# Nanobody swaps against thiamine diphosphokinase

The target is thiamine diphosphokinase from Enterococcaceae: MKLLIVGGGSPKTWPDKLTDFDFYIGVDRGSLYLLEAQLPLDLAVGDFDSLTESERQRVFAKSRAHVQAPAEKDDTDTQLALLWATQHYPEAQYTCIGLTGGRIDHFLANLWMVLEPRFAKFIPQICLLDQQNSIHFYLPGEYTIYREKSKKYLAYVCLTPMQSLSLYDSKYTLDQQRITYPIAYASNEFLTNTARFVFSDGILAVIQSKDA

The starting nanobody, numbered sequentially like the target, is: QVQLQESGGGLVQAGGSLTLSCAVSGLTSSNYLMGWFRQAPGKEREFVAAIYWSDGSTYYTDSVKGRFTISRDNAKNTVFLQMNSLKPEDTAVYYCAAVNASSVTLKNPDLAFLYWGQGTQVTVSS

Predicted structure:
Amino acid sequence: MKLLIVGGGSPKTWPDKLTDFDFYIGVDRGSLYLLEAQLPLDLAVGDFDSLTESERQRVFAKSRAHVQAPAEKDDTDTQLALLWATQHYPEAQYTCIGLTGGRIDHFLANLWMVLEPRFAKFIPQICLLDQQNSIHFYLPGEYTIYREKSKKYLAYVCLTPMQSLSLYDSKYTLDQQRITYPIAYASNEFLTNTARFVFSDGILAVIQSKDA
Amino acid sequence: QVQLQESGGGLVQAGGSLTLSCAVSGLTSSNYLMGWFRQAPGKEREFVAAIYWSDGSTYYTDSVKGRFTISRDNAKNTVFLQMNSLKPEDTAVYYCAAVNASSVTLKNPDLAFLYWGQGTQVTVSS
């Protein structure tokens, strides 16, 4: 099962194909963007303060369900959407879009959301996408990843310290490197269509990206 | 995290009364909507009653109005469903549910409510 979670970032930042999802969650203005793109709106979540009254009425009328968050809440609207998705469909894949291209504090909050204990077991099921980037998250182990079409750059972002990180089959390699603080190994590249990495502990984000 | 535990289910004769309780933990604010839902064998789960934790405003499905009363006790972190004039068609598993929200769609409870209890069986004999 594949869920799409759409934040309030401009649709110009969306990846190209969005029709292959089983469930569509709109977060705040992302709900309206789904309707305007003629995509399903299965759940609308958020406080909807950035919408006009007529826009809110349209979102509420056209969604299968809505949850209007209170103004004073503990979770961001994106956190509520992911919490909903993991509670109802714990074995699904969660694709999040519309989270980049705006306020950097919102992006950092969304990126660090995956570090929360309540989402820890779902980390391998979460990805963040935009027009230029994919971000996938990994728990300790050994992996082979495939080069995405048009993505030139490969980055390994250590979100936590790690006793050992090894990178193989890429332009730059590491051999059992100890990571004592969070660090990004950016601007790596695939040598072929695959690359391999191994790490012992912590959380790793792998980013494939292209120039605009 | 919000955790919910129902109790008080059982067997009761038609026309009788029963009180369900839902012990609530992990609320981080008063801005929660609490609800009771029920699922009869072979049927979809349906909305019964809801209460806002903050102001005690209540909502009921038509088939239970005048017979059921939802209430809360903030000091005991408990939500209650008082069920009077019970009918055989009230036989179901009853679920307590919660969501951090100021408004929700009640016609699609599985889509709107986030936290669910394990359920308690209510059986109304004729």

All structures and binding effects described here are computed predictions, not measurements.

## 1. L111H

What does the binder swap L111H do to affinity? Predicted affinity decreases. L111, in the binder's CDR3 loop, rests against target F23, R64, A65 and W84, and its backbone hydrogen-bonds to W84. With histidine, no reliable complex emerges. A polar ring probably suits this largely greasy patch poorly, and the starting design remains the current lead.

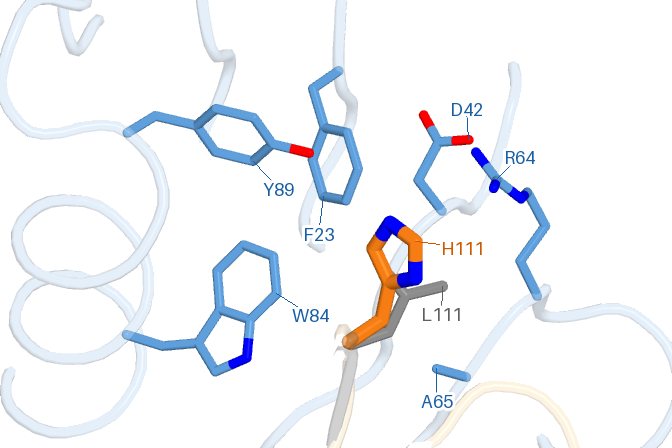
L111H, with the old side chain gray, the new one orange and target residues, including F23, R64, A65 and W84, blue. The close-ups each come from a single predicted structure, whose polar contacts are dashed; the discussion ignores those that don't recur across predictions.

## 2. L114V

Is L114V a poorer binder than the current lead? No, it is predicted to be equivalent. This CDR3 leucine touches target L83, W84 and Q87, and the shorter valine loses only L83. That contact seems dispensable, but the swap is not kept.

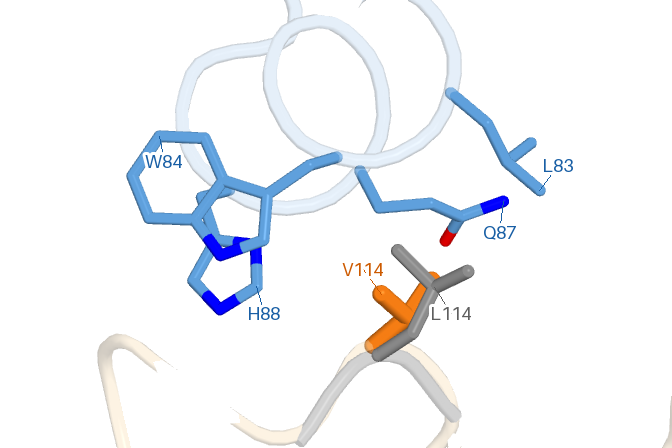
L114V beside target L83, W84, Q87 and H88.

## 3. N100G

Would N100G hurt the binder's grip? No, it is expected to improve it. N100 in CDR3 lies against target P70 and K73, whereas glycine only grazes V67 and P70. Binder T28 also loses its hydrogen bond to target D74. The contacts do not explain the gain, though glycine may let the loop settle with less strain. This design becomes the current lead.

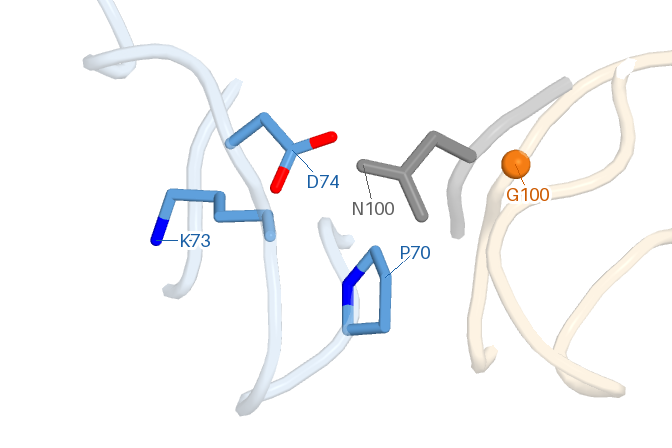
N100G beside target P70, K73 and D74.

## 4. L111F

How does L111F affect affinity? Computed affinity falls sharply. Leucine's fit against target F23, R64, A65 and W84 gives way to a binder that cannot be placed with confidence. Phenylalanine is also hydrophobic, so shape appears to matter here, with a rigid ring standing in badly for a branched chain. Leucine stays.

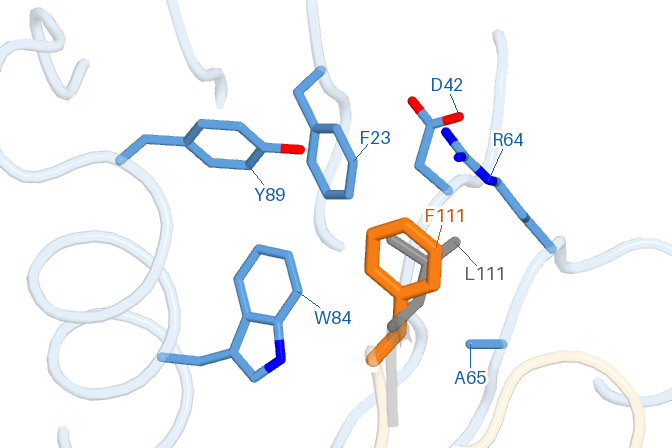
L111F among target F23, R64, A65 and W84.

## 5. T105K

Does T105K make a poorer binder than the current lead? Yes, the prediction is poorer. T105 in CDR3 sits against target A65 and H66 and pairs its backbone with that of H66. The lysine design has no dependable bound structure, perhaps because a long, charged side chain is hard to house so near the target's strand. The swap is dropped.

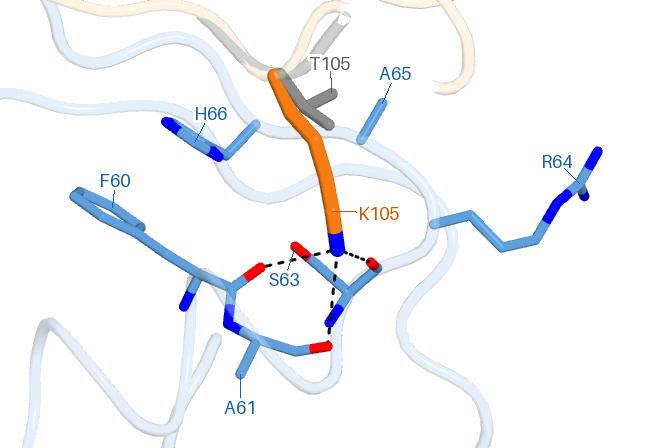
T105K near target R64, A65 and H66.

## 6. S102Y/S103I/D110F

Would S102Y/S103I/D110F loosen the binder's hold? Yes, modelled binding weakens greatly. Both CDR3 serines form backbone hydrogen bonds with target Q68, while binder D110 only brushes target H88. The variant finds no convincing placement. Added bulk may disturb the backbone pairing, but no single swap can be blamed, and none is kept.

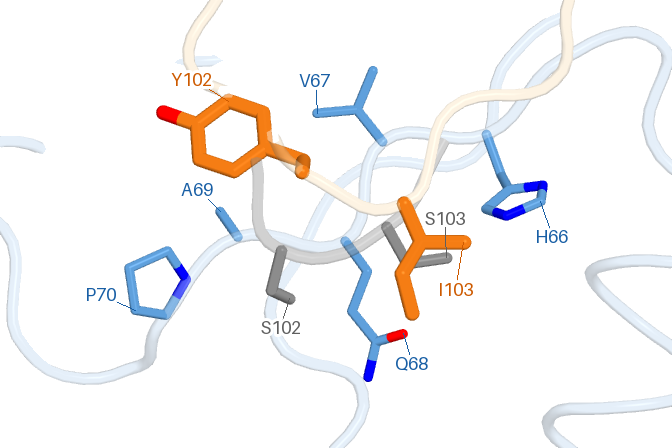
S102Y/S103I along target H66 through P70.

## 7. S102V/T105S/L114F

What is the effect of S102V/T105S/L114F on affinity? Predicted affinity increases. Binder V102 keeps the backbone pairing with target Q68 and trades serine's additional hydrogen bond for packing against Q68 and P70. Binder S105 preserves threonine's contacts, and the backbone of binder D110 gains a hydrogen bond to target H88.

Where binder L114 meets target L83, W84 and Q87, phenylalanine reaches V45, V67, L80 and W84. It plausibly fills a hydrophobic groove between the target's strands and helix, although the credit cannot be divided among the swaps. All three enter the current lead.

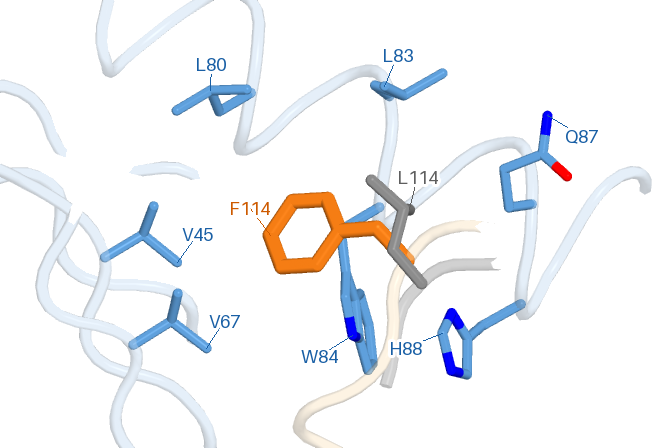
L114F among target V45, V67, L80 and W84.

## 8. K107R

Is K107R a weaker binder than the current lead? No, the two are computed to be comparable. K107 in CDR3 hydrogen-bonds to the backbone of target F60, A61 and S63 and leans on R64. Arginine retains the F60 and S63 bonds, and binder S103 gains one to target H66. Either long, basic residue seems able to serve, and lysine stays.

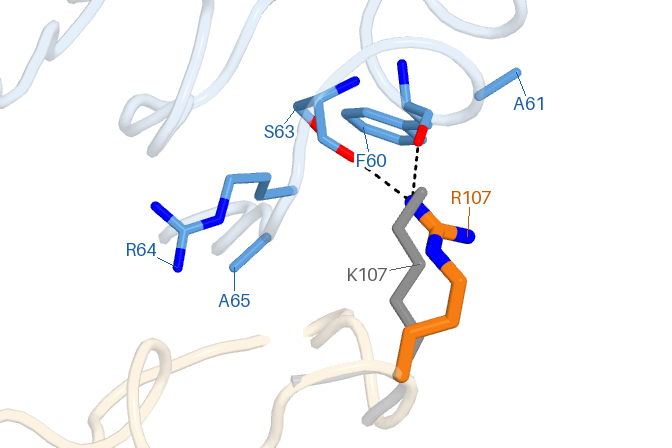
K107R near target F60, A61, S63 and R64.

## 9. V99Y/N108F/Y115L

Would V99Y/N108F/Y115L harm binding? Yes, severely, according to the prediction. In the current lead, these CDR3 residues touch target V67, R64 and L83 respectively, and the asparagine also hydrogen-bonds to the R64 backbone. No trustworthy complex results from the swaps. Phenylalanine's side chain cannot make that bond, which may contribute, but the effects are not separated. All three are discarded.

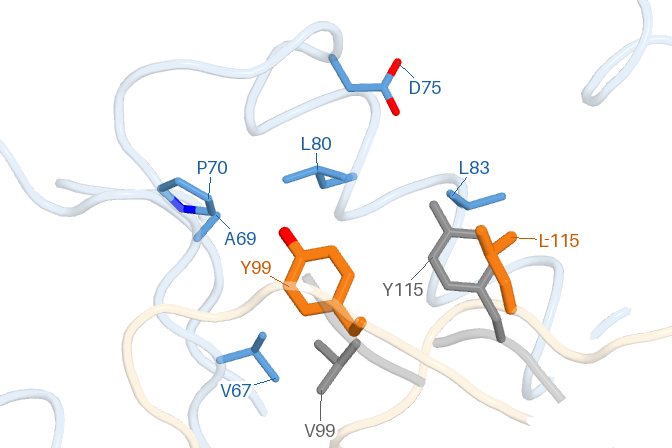
V99Y/Y115L near target V67, L80 and L83.

## 10. V102R

How does V102R change affinity? There is no discernible predicted effect. Arginine keeps valine's contacts with target Q68 and P70, adding a salt bridge to D49 and hydrogen bonds to the backbone of D47 and A69. The cost of ordering a flexible side chain and stripping away its water may cancel these gains. Valine stays.

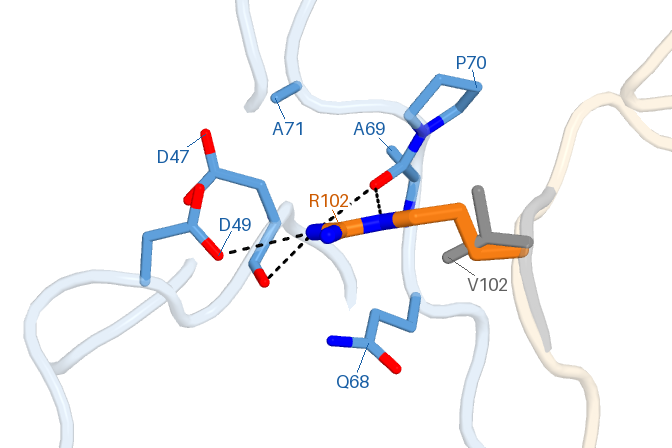
V102R with target D47, D49, Q68, A69 and P70.

## 11. S103H/K107N/F114Y

Is S103H/K107N/F114Y a poorer binder than the current lead? Yes, it is modelled as poorer. Binder H103 keeps the backbone pairing with target Q68, exchanges serine's other Q68 bond for one to H66, and lies against both. Binder S105 gains a bond to the target H66 backbone.

However, binder N107 loses lysine's hold on the target, and Y114 leaves target V45, V67 and L80 to lie on L83, W84 and Q87. Its hydroxyl may be unwelcome in the greasy groove, though the other swaps could matter as much. The current lead stands.

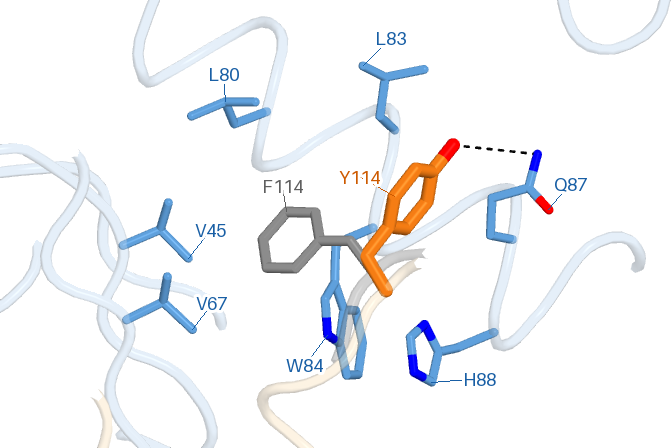
F114Y with target V45, V67, L80, L83, W84 and Q87.

## 12. D55S

Would D55S weaken the binder's grip? No, predicted binding holds steady. Neither residue at this CDR2 position makes lasting contact with the target, which probably explains the indifference. Binder F114 picks up a contact with target L83, but the swap is not carried forward.

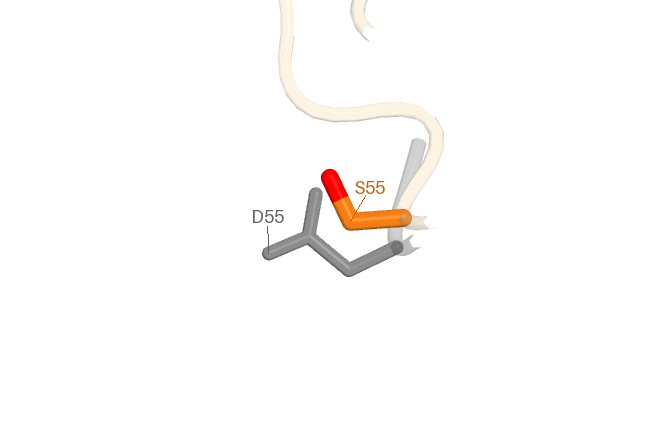
D55S, with no target residue close enough to draw.

## 13. V102I/S105F/F114Y

What does V102I/S105F/F114Y do to affinity? Computed affinity drops steeply. In the current lead, binder V102 and S105 pair with target Q68 and H66, and binder F114 occupies the groove. The variant has no well-defined bound position. Crowding at binder position 105 would agree with the T105K result, but this design cannot single it out. None of the swaps is kept.

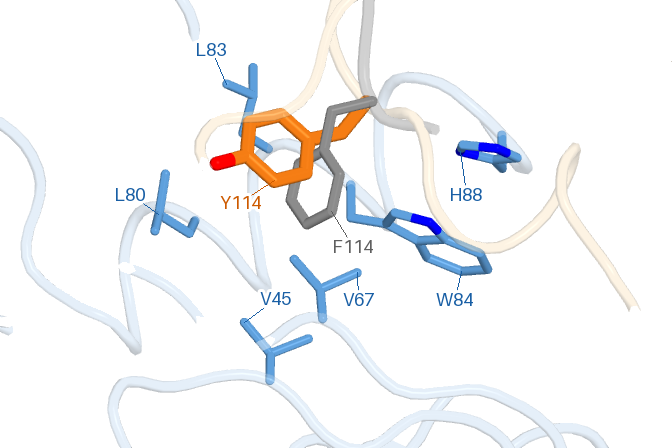
F114Y near target V45, V67, L80 and W84.

## 14. P109L

Does P109L bind more poorly than the current lead? No, it is predicted to bind better. Neither proline nor leucine at this CDR3 position steadily touches the target, so the effect is probably indirect. Binder S105 gains hydrogen bonds with target H66, while binder D110 loses its backbone bond to target H88. Removing proline's constraint may let the loop lie better along the target's strand. This design becomes the current lead.

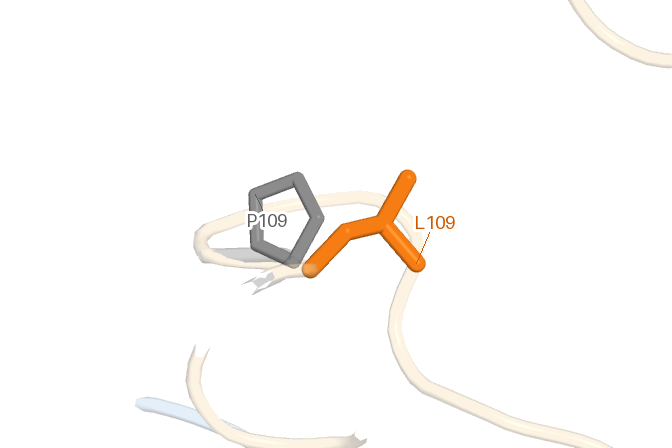
P109L, with no target residue near enough to show.

## 15. D55S

Would D55S hurt binding now that L109 is in the binder? No, binding is expected to stay level. Aspartate and serine again lack stable target contacts, suggesting that this CDR2 charge matters little. Aspartate stays.

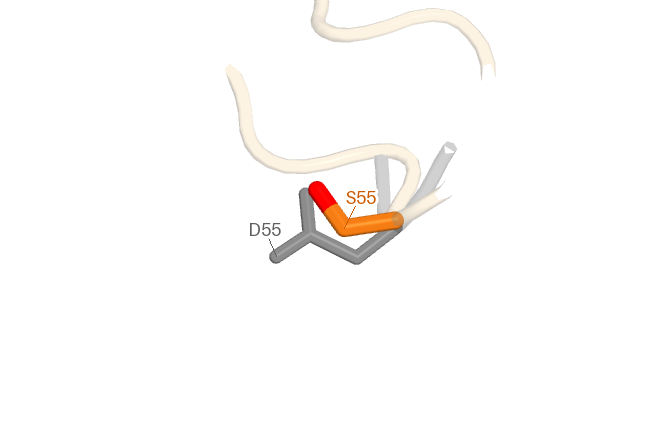
D55S, with no target residue within drawing range.

## 16. N108W

What effect does N108W have on affinity? Predicted affinity decreases greatly. The binder's asparagine hydrogen-bonds to the backbone of target R64, whereas tryptophan merely rests against that residue. Binder S105 also loses a backbone bond to target H66, although binder D110 regains its bond to target H88. A small polar anchor seems worth more here than a large ring, and asparagine stays.

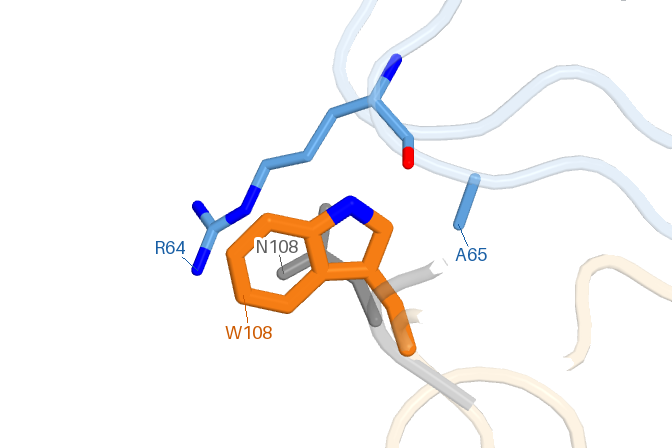
N108W beside target R64 and A65.

## 17. D110E

Is D110E a poorer binder than the current lead? No, it is modelled as equivalent. Both acidic residues only skim target H88, so the extra length apparently finds nothing to grip. The current lead is unchanged.

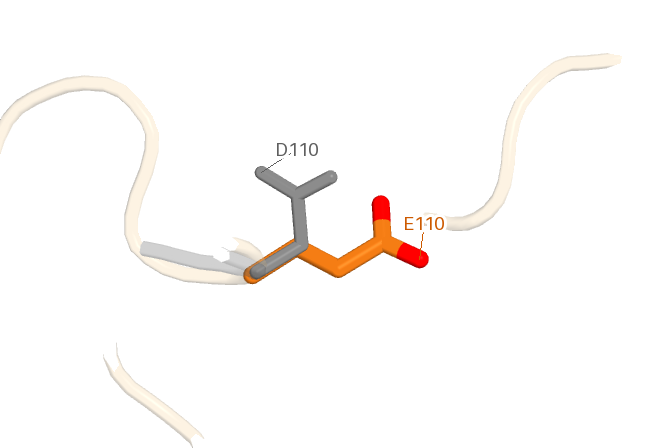
D110E, with no target residue close enough to appear.

## 18. L111Y

Would L111Y hurt the binder's hold? Yes, it is expected to weaken it greatly. Tyrosine keeps leucine's contacts with target R64, A65 and W84, and even adds packing against F23 and a hydrogen bond to R64. These contacts do not explain the loss, but the histidine and phenylalanine results also suggest that rings fit this site badly. Leucine stays.

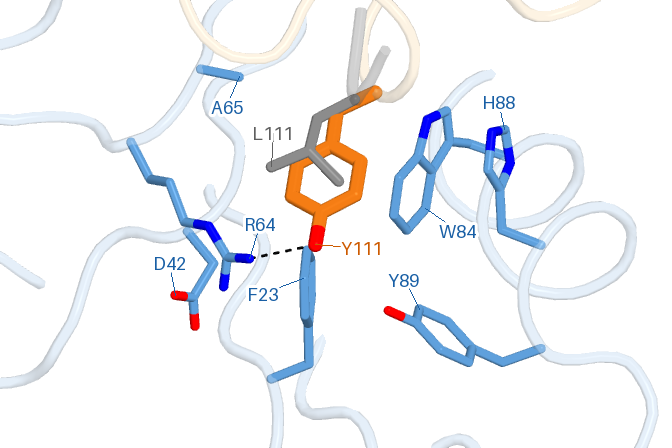
L111Y among target F23, R64, A65 and W84.

## The final design

The best design carries N100G/S102V/T105S/P109L/L114F. It is predicted to bind far better than the start, with moderate confidence in the modelled interface.

Its sequence is: QVQLQESGGGLVQAGGSLTLSCAVSGLTSSNYLMGWFRQAPGKEREFVAAIYWSDGSTYYTDSVKGRFTISRDNAKNTVFLQMNSLKPEDTAVYYCAAVGAVSVSLKNLDLAFFYWGQGTQVTVSS

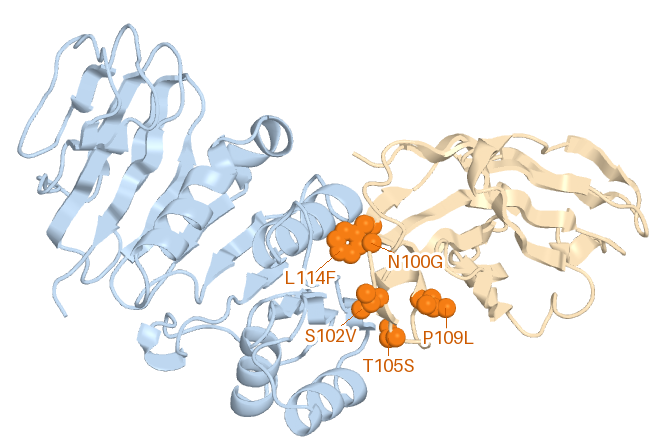
The final complex, with the target pale blue, the binder pale orange and the side chains that differ from the start as orange spheres.

## What does this target want from a binder?

The predictions favor a CDR3 whose backbone pairs with the target strand from H66 to Q68, through binder positions 102, 103 and 105, while binder V99 and V104 cover target V67. Valine or arginine serves at 102, the best design keeps serine at 103, and 105 appears to need a small residue such as serine or threonine. Glycine at 100 and leucine in place of proline at 109 help, probably through loop shape.

Around target W84, they favor leucine at binder position 111. Phenylalanine at 114 reaches toward target V67 and L80, although its benefit is seen only alongside other swaps. Binder N108 supplies a polar anchor to the target R64 backbone.

They argue against rings at binder position 111, lysine at 105 and tryptophan at 108. Less certainly, because the evidence comes from combined swaps, they disfavor tyrosine at 114 and phenylalanine at 105 or 108. Extra contacts alone do not ensure better predicted binding.